The target is the excreted virulence factor EspC (type VII ESX diderm) from Actinomycetes, or possibly one domain of it.

Target sequence: MSDFQMDTERVRSAADTVHQLSANMSEFKLKKASPFAVDTGDAAVGTALIYFTGMYNAHIDAAQRWLDKTSGALHDTAQATEDMDDEIAETFKSIFSKL

Starting minibinder sequence: SFIKSLKKAVKGGKKHLEKLKKRPIGKIVILAYQAFFAEALILAVKEYDPDDPDNKKILKALEEILEAAADDGDADKAEKALKKLEKVLEKIPD

Computed backbone of the complex, before any changes:
């Protein structure tokens, strides 16, 4: 019986690590156009650097959203396992089948 | 001039990448920076004048950065290619 119990402490620790990674990624975003992009004197170079800044920041935002969802799912799994009884277990089977 | 502006952009991008490497960040963030930066500058060169012999050398160097970062997933190789781009640019007068 104990061999089938999920290690909720390890799952919760993983969720916290994922959350920390997401929180740290905000520091990697570029503010507006990069400082090196401001008024280079050429429209093609300037436009390219604005495009770069937007694409790079959008990628960071997407990665953060994915990490936050993953962290939340891991926490929900750990909590559900700790609170589980027959009725709760049936409810979680239904929820997991919809993911 | 276009070359002068490109030199400024490359110098600024390299400096910013060096600051990012001092942070505890994942390799995927570094690779994304290198790939998107190279792609953006490729678009700029193609918009300006892709047929100029000097700009063809710049495009080749930029494509090496993009290939190393996006296709090979090799940030060190992409950084090496960025240094080669700087050398190419130094040989082209403003």
């Amino acid at each position: 019986m104990s061999d089938f119990q999920m290690d909720t402490e390890r799952v919760r620790s993983a969720a916290d690590t994922v959350h920390q990674l997401s929180a740290n990624m905000s520091e990697f975003k570029l503010k507006k156009a990069s400082p090196f992009a401001v008024d280079t004197g050429d429209a093609a170079v300037g436009t390219a650097l604005i495009y770069f800044t937007g694409m790079y920041n959008a990628h960071i935002d997407a990665a953060q959203r994915w990490l936050d969802k993953t962290s939340g799912a891991l926490h929900d799994t750990a909590q559900a396992t700790e609170d589980m009884d027959d009725e709760i277990a049936e409810t979680f089977k239904s929820i997991f089948s919809k993911l | 001039s276009f070359i002068k502006s490109l030199k400024k952009a490359v110098k600024g991008g390299k400096k910013h990448l060096e600051k990012l490497k001092k942070r505890p960040i994942g390799k995927i963030v570094i690779l994304a920076y290198q790939a998107f930066f190279a792609e953006a500058l490729i678009l700029a060169v193609k918009e300006y004048d892709p047929d100029d012999p000097d700009n063809k050398k710049i495009l080749k160097a930029l494509e090496e950065i993009l290939e190393a970062a996006a296709d090979d997933g090799d940030a060190d190789k992409a950084e090496k290619a960025l240094k080669k781009l700087e050398k190419v640019l130094e040989k082209i007068p403003d």

All structures and binding effects here were computed rather than measured, and may be mistaken.

## Variant 1: S5T + A44R

With S5T + A44R, the binder became far less likely to bind, by the model. In its first helix, S5 had hydrogen-bonded to the backbone of target T40 and rested against T40 and V45. A44, in its second helix, only grazed target A44, V45 and A48. The variant had no reliable placement on the target. Both edits added bulk, so either may have crowded this patch.

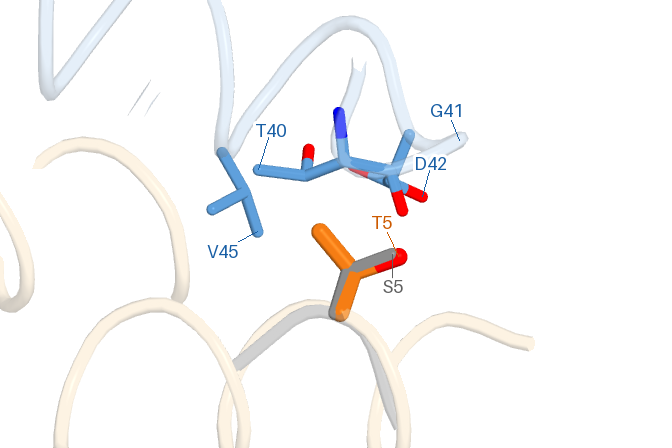
S5T near target T40, D42 and V45, overlaid on the earlier pose, with the old side chain gray, the new one orange and target residues blue. Dashes in these pictures mark polar contacts in a single prediction; the description keeps to bonds found in a majority of the models.

## Variant 2: F37M + A40V

The predicted effect of F37M + A40V was strongly negative. Both sit in the binder's second helix, where F37 had contacted target F36, L49 and F52, and A40 had lain against target A48 and F52. The model could no longer settle on a complex. Losing a flat ring or putting a branched side chain in alanine's small space could each explain that.

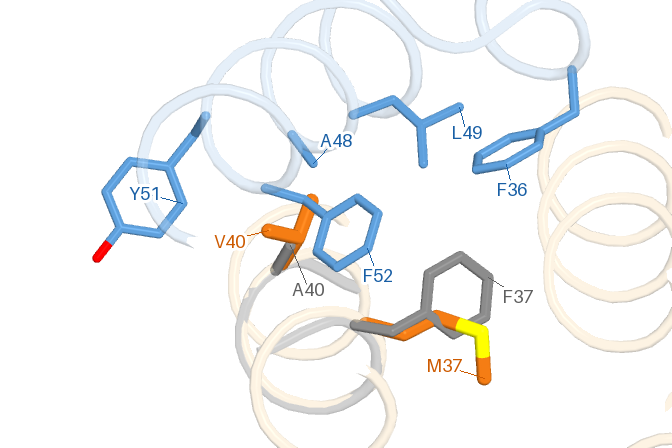
F37M + A40V overlaid on the earlier pose, among target F36, A48, L49 and F52.

## Variant 3: K8M

K8M left predicted binding about where it was. The lysine, in the binder's first helix, had only brushed target T40, and methionine found no lasting partner. The starting design remained the baseline.

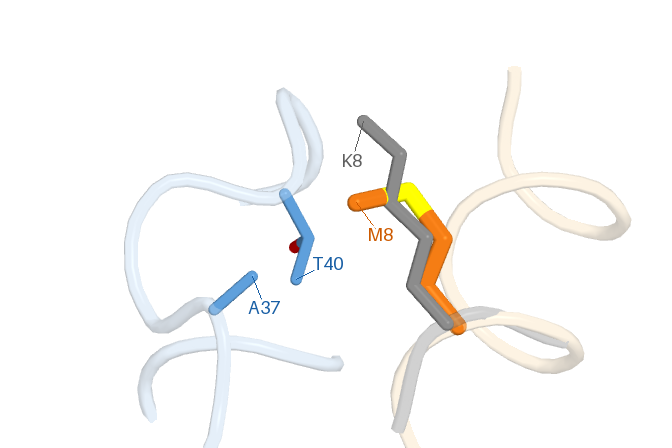
K8M with target A37 and T40.

## Variant 4: F37Y + Y48K

F37Y + Y48K made little difference to the modelled interaction and was not kept. Binder Y37 held on to target F52 but lost F36 and L49. Further along the second helix, K48 formed a salt bridge with target D42, which tyrosine had hardly reached. The new charge pair may have offset the lost packing, or neither may have mattered much.

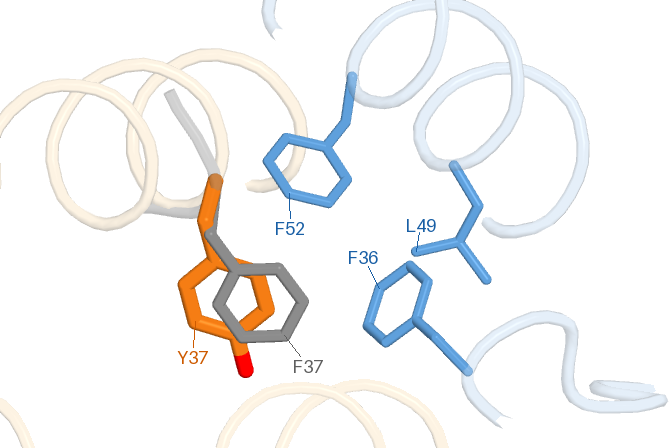
F37Y beside target F36, L49 and F52.

## Variant 5: H16Q + F36A

The modelled interaction got stronger with H16Q + F36A, which became the baseline. In the binder's first helix, Q16 kept histidine's contact with target L30 and also reached F36 in the target's loop. In the second helix, the binder's own F36 had pressed on target F52, M55 and H59. Alanine kept the first two and traded H59 for Y56.

Removing a large ring may have let the helix sit more comfortably against the target's aromatic side chains, though the two edits' contributions cannot be separated.

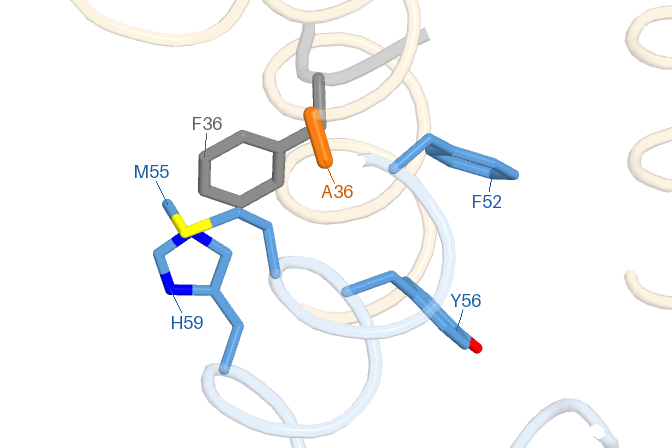
Binder edit F36A facing target F52, M55, Y56 and H59.

## Variant 6: L20E + L41F

L20E + L41F had a large negative predicted effect. Binder L20, in the first helix, had lightly touched target F28 and Y56, while L41, in the second, skimmed target L49. No dependable bound arrangement emerged. Glutamate's charge is a poor match for a nonpolar patch, but the larger ring at 41 could also have disrupted packing.

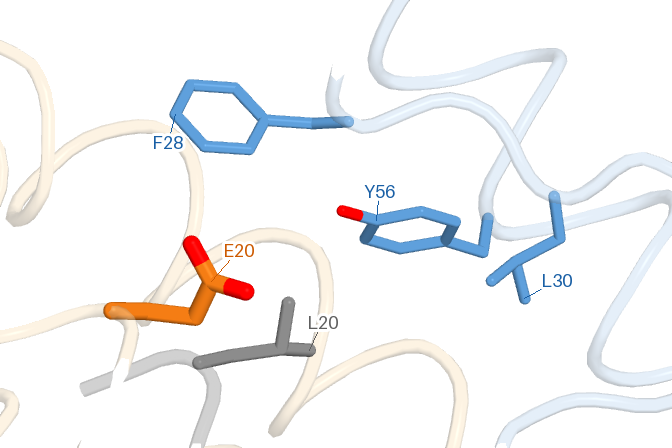
L20E near target F28, L30 and Y56.

## Variant 7: A32M + F37V

By the model, A32M + F37V was much less likely to bind. Along the binder's second helix, A32 had nestled against target Y56 and H59, and F37 against target F36 and F52. The variant's position on the target was uncertain. Methionine may have overfilled one spot, or valine left a gap at the other.

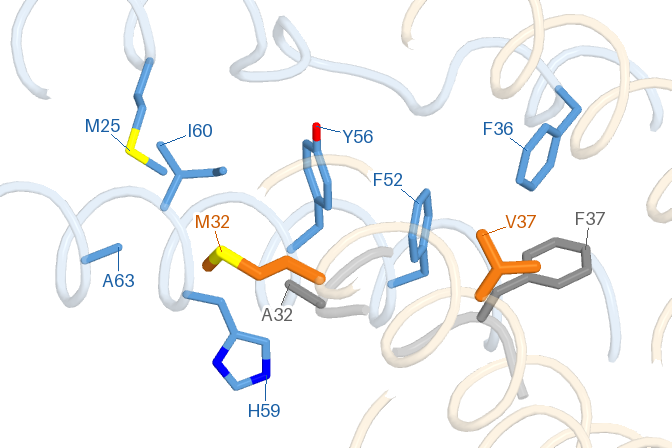
A32M + F37V with target F36, F52, Y56 and H59.

## Variant 8: A9L + R23K + A36P

The modelled interaction weakened sharply with A9L + R23K + A36P. Binder A9 had contacted target L49, the loop residue R23 had leaned on target F28, and A36 had met target F52, M55 and Y56. None of these could be followed in the poorly defined complex. Proline is a natural suspect because it breaks backbone hydrogen bonding within a helix, but it was not tested alone.

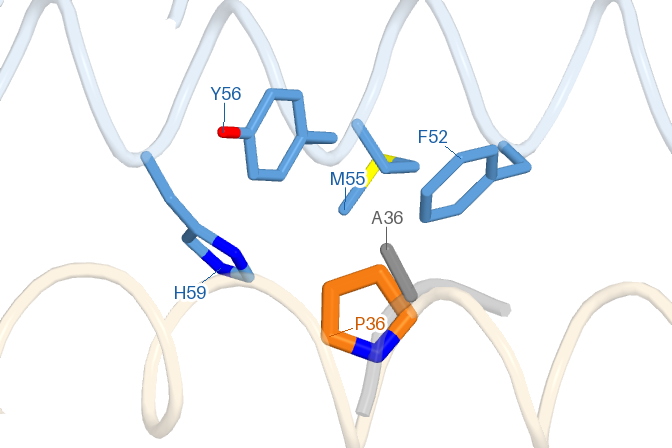
A36P opposite target F52, M55, Y56 and H59.

## Variant 9: L6N

L6N had a negative predicted effect. L6, in the binder's first helix, had only a glancing contact with target V45, yet asparagine left the model unsure of the pose. So light a contact hardly explains the loss. Leucine may also support the binder's fold, since it favors helices and nonpolar packing more than asparagine does.

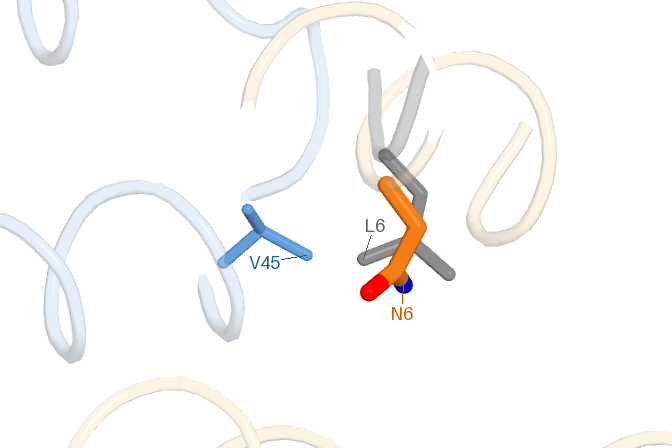
L6N next to target V45.

## Variant 10: G12M + Y33F + E39D

Predicted binding was essentially unchanged by G12M + Y33F + E39D, so the baseline stayed. Binder M12 reached target F36 and V38, where glycine had only grazed F36. F33 kept tyrosine's contacts with target F52 and Y56 and added F36. D39 settled against target M55, which glutamate had barely met. Meanwhile, binder Q16 lost target L30. The added contacts brought no net predicted gain.

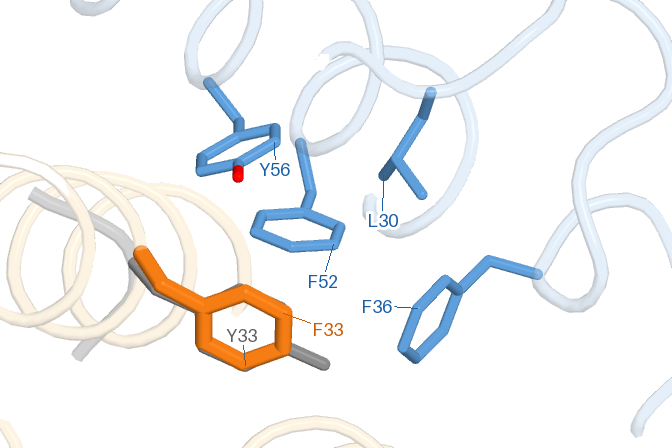
Y33F among target L30, F36, F52 and Y56.

## Variant 11: A40L

A40L alone made the binder far less likely to bind, by the model. Alanine had fitted against target A48 and F52, whereas leucine gave no convincing complex. Together with the earlier variant containing A40V, this suggests that the helices approach too closely here for a larger side chain, even a hydrophobic one.

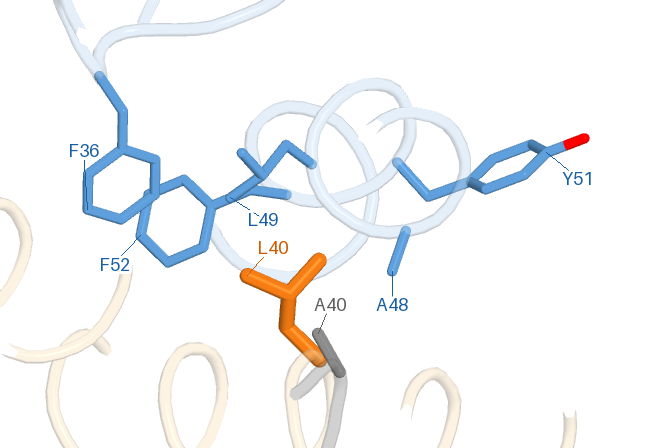
A40L near target A48, L49, Y51 and F52.

## Variant 12: S5R + A9Y + A32P

For S5R + A9Y + A32P, the predicted effect was heavily negative. Binder S5 had hydrogen-bonded to the backbone at target T40 and D42, A9 had touched target L49, and A32 had rested on target Y56 and H59. The model found no trustworthy placement. Two small residues became bulky and a proline entered the second helix, so several causes are plausible.

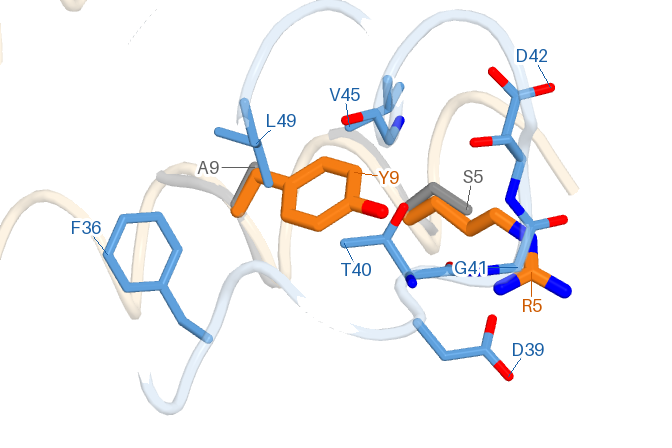
S5R + A9Y overlaid on the earlier pose, near target T40, D42, V45 and L49.

## Variant 13: L20F

L20F strengthened the modelled interaction and was carried forward. At the end of the binder's first helix, leucine had only just reached target F28 and Y56. Phenylalanine packed against both, as well as target L30. Its broader ring probably filled nonpolar space that leucine had left open, which would also fit the setback in the variant containing L20E.

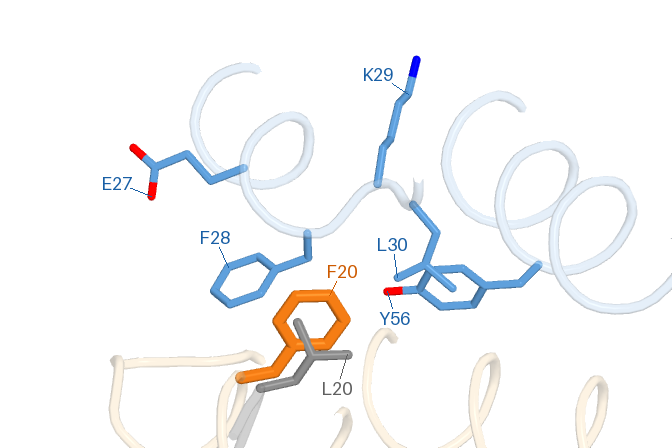
L20F with target F28, L30 and Y56.

## Variant 14: L59K + A70G

The predicted effect of L59K + A70G was roughly neutral, and neither edit was kept. Both positions lie in the binder's third helix and had no consistent contact with the target before or after.

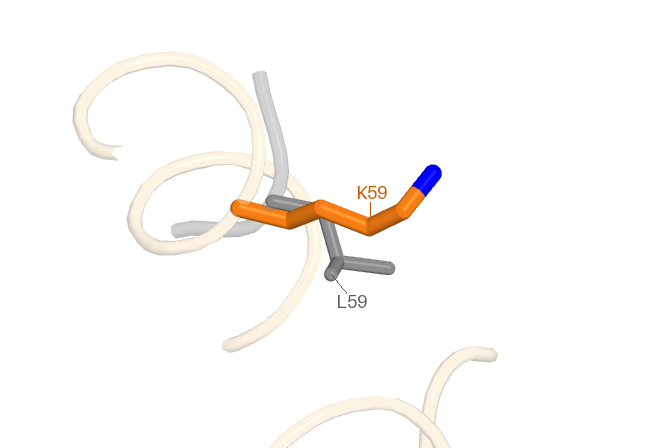
L59K, with no target residue close enough to be drawn.

## Variant 15: A70G

On its own, A70G weakened the modelled interaction. Position 70 still stayed clear of the target, although binder I28 picked up a contact with target L21. The contacts do not explain the drop. Glycine can destabilize a helix, but the same edit had shown no net cost alongside L59K, so that explanation is tentative.

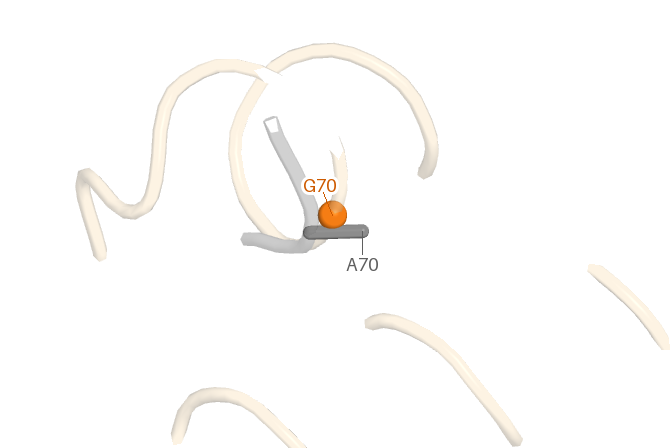
A70G, with no target residue near enough to appear.

## Variant 16: S5G + G26P + Y33F

S5G + G26P + Y33F was more likely to bind, by the model, and became the baseline. In the loop between the binder's first two helices, P26 packed on target L21 and F28, where glycine had made no lasting contact. F33 again added target F36 to its contacts with F52 and Y56.

G5 gave up serine's hydrogen bonds and only skimmed the target, but binder F2, L6 and K8 gained contacts with target A44, V45 and T40, respectively. Binder A40 lost target A48, and binder E47 lost target A44.

Proline may have stiffened the loop while adding nonpolar surface, and glycine may have let the first helix settle closer. No edit can take sole credit, and Y33F had also appeared in a neutral variant.

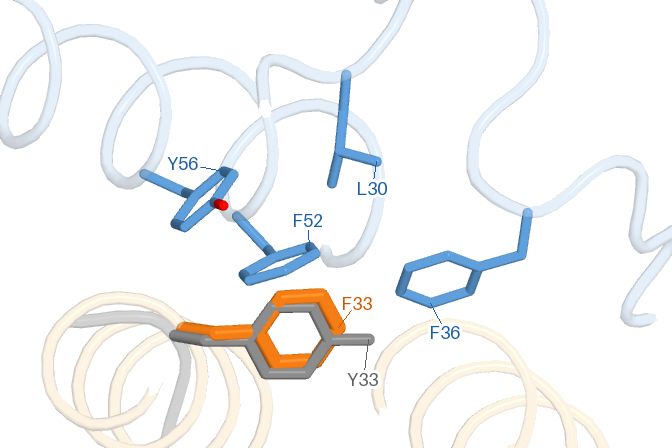
Y33F beside target L30, F36, F52 and Y56.

## Variant 17: G13D + F33W

The modelled interaction became much weaker with G13D + F33W. Binder G13 had sat just within reach of target F36, while F33 lay among target F36, F52 and Y56. The resulting complex was too uncertain to read. Aspartate may have placed a charge against a ring, or tryptophan may have been too large for the aromatic cluster.

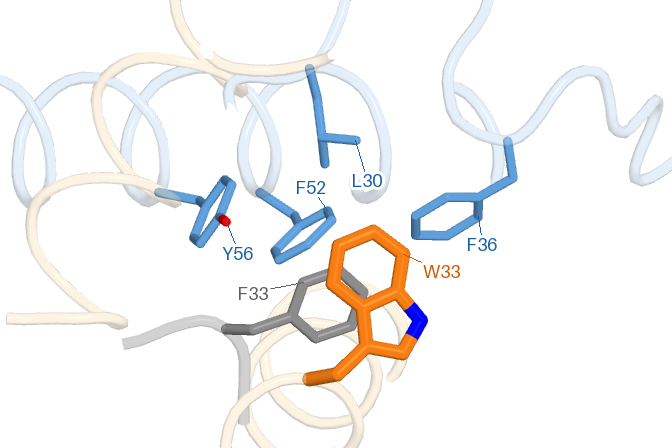
F33W overlaid on the earlier pose, among target L30, F36, F52 and Y56.

## Variant 18: F2Y + G13S + P24I

F2Y + G13S + P24I had a strongly negative predicted effect. Binder F2 had covered target D42, A44 and V45, but tyrosine retained only D42. S13 made firmer contact with target F36, and I24, like proline, only brushed target F28. Elsewhere, binder F20 lost target L30 and gained steady contact with Y56, while binder K8 and F37 gained target V38 and L49, respectively. Lost packing at positions 2 and 20 may have outweighed the gains, though the responsible edit is unknown.

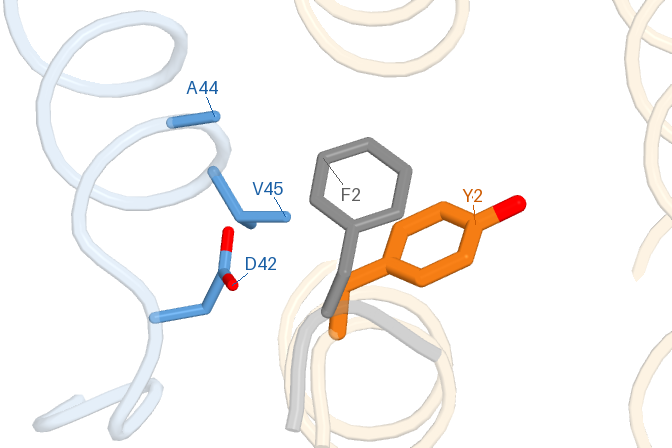
F2Y near target D42, A44 and V45.

## What the target wants from a binder

The best design was variant 16, carrying S5G, H16Q, L20F, G26P, Y33F and F36A. It had a confidently modelled interface and was predicted to be far more likely to bind than the start.

Final sequence: SFIKGLKKAVKGGKKQLEKFKKRPIPKIVILAFQAAFAEALILAVKEYDPDDPDNKKILKALEEILEAAADDGDADKAEKALKKLEKVLEKIPD

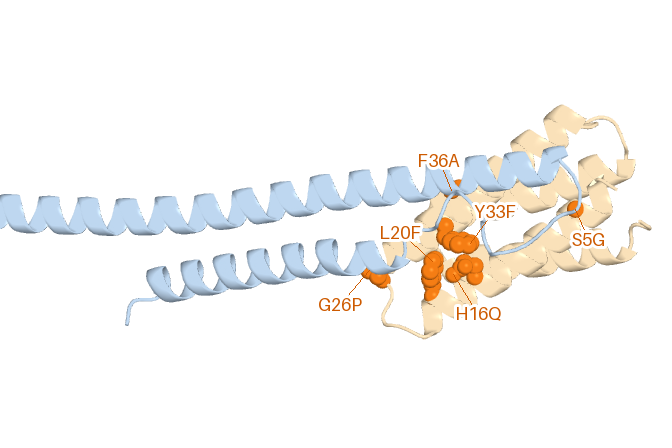
The final complex, with the target pale blue, the binder pale orange and side chains that differ from the start as orange spheres.

The predictions favor a mostly nonpolar face that mixes rings with small side chains. On the binder's second helix, F33 and F37 meet target F36 and F52, while alanines at 32, 36 and 40 lie against target F52, M55 and Y56. V29 covers target M25, F28, Y56 and I60, and L43 meets target Y51. The clearest case for staying small is position 40.

Around target F28, the model favors hydrophobic coverage from binder F20, I25 and P26, with F20 the best-supported gain. At the edge, binder R23 forms a salt bridge with target E27. Along the first helix, the favored design has nonpolar F2 and L6 against target V45, small residues at 5 and 9, and Q16 reaching target L30 and F36.

The predictions argue against enlarging binder A40 or making L6 polar. With less certainty, because those edits came in groups, they also discourage prolines within the second helix, acidic residues at 13 or 20, bulk at 5, 9 or 32, tryptophan at 33 and loss of the ring at 37.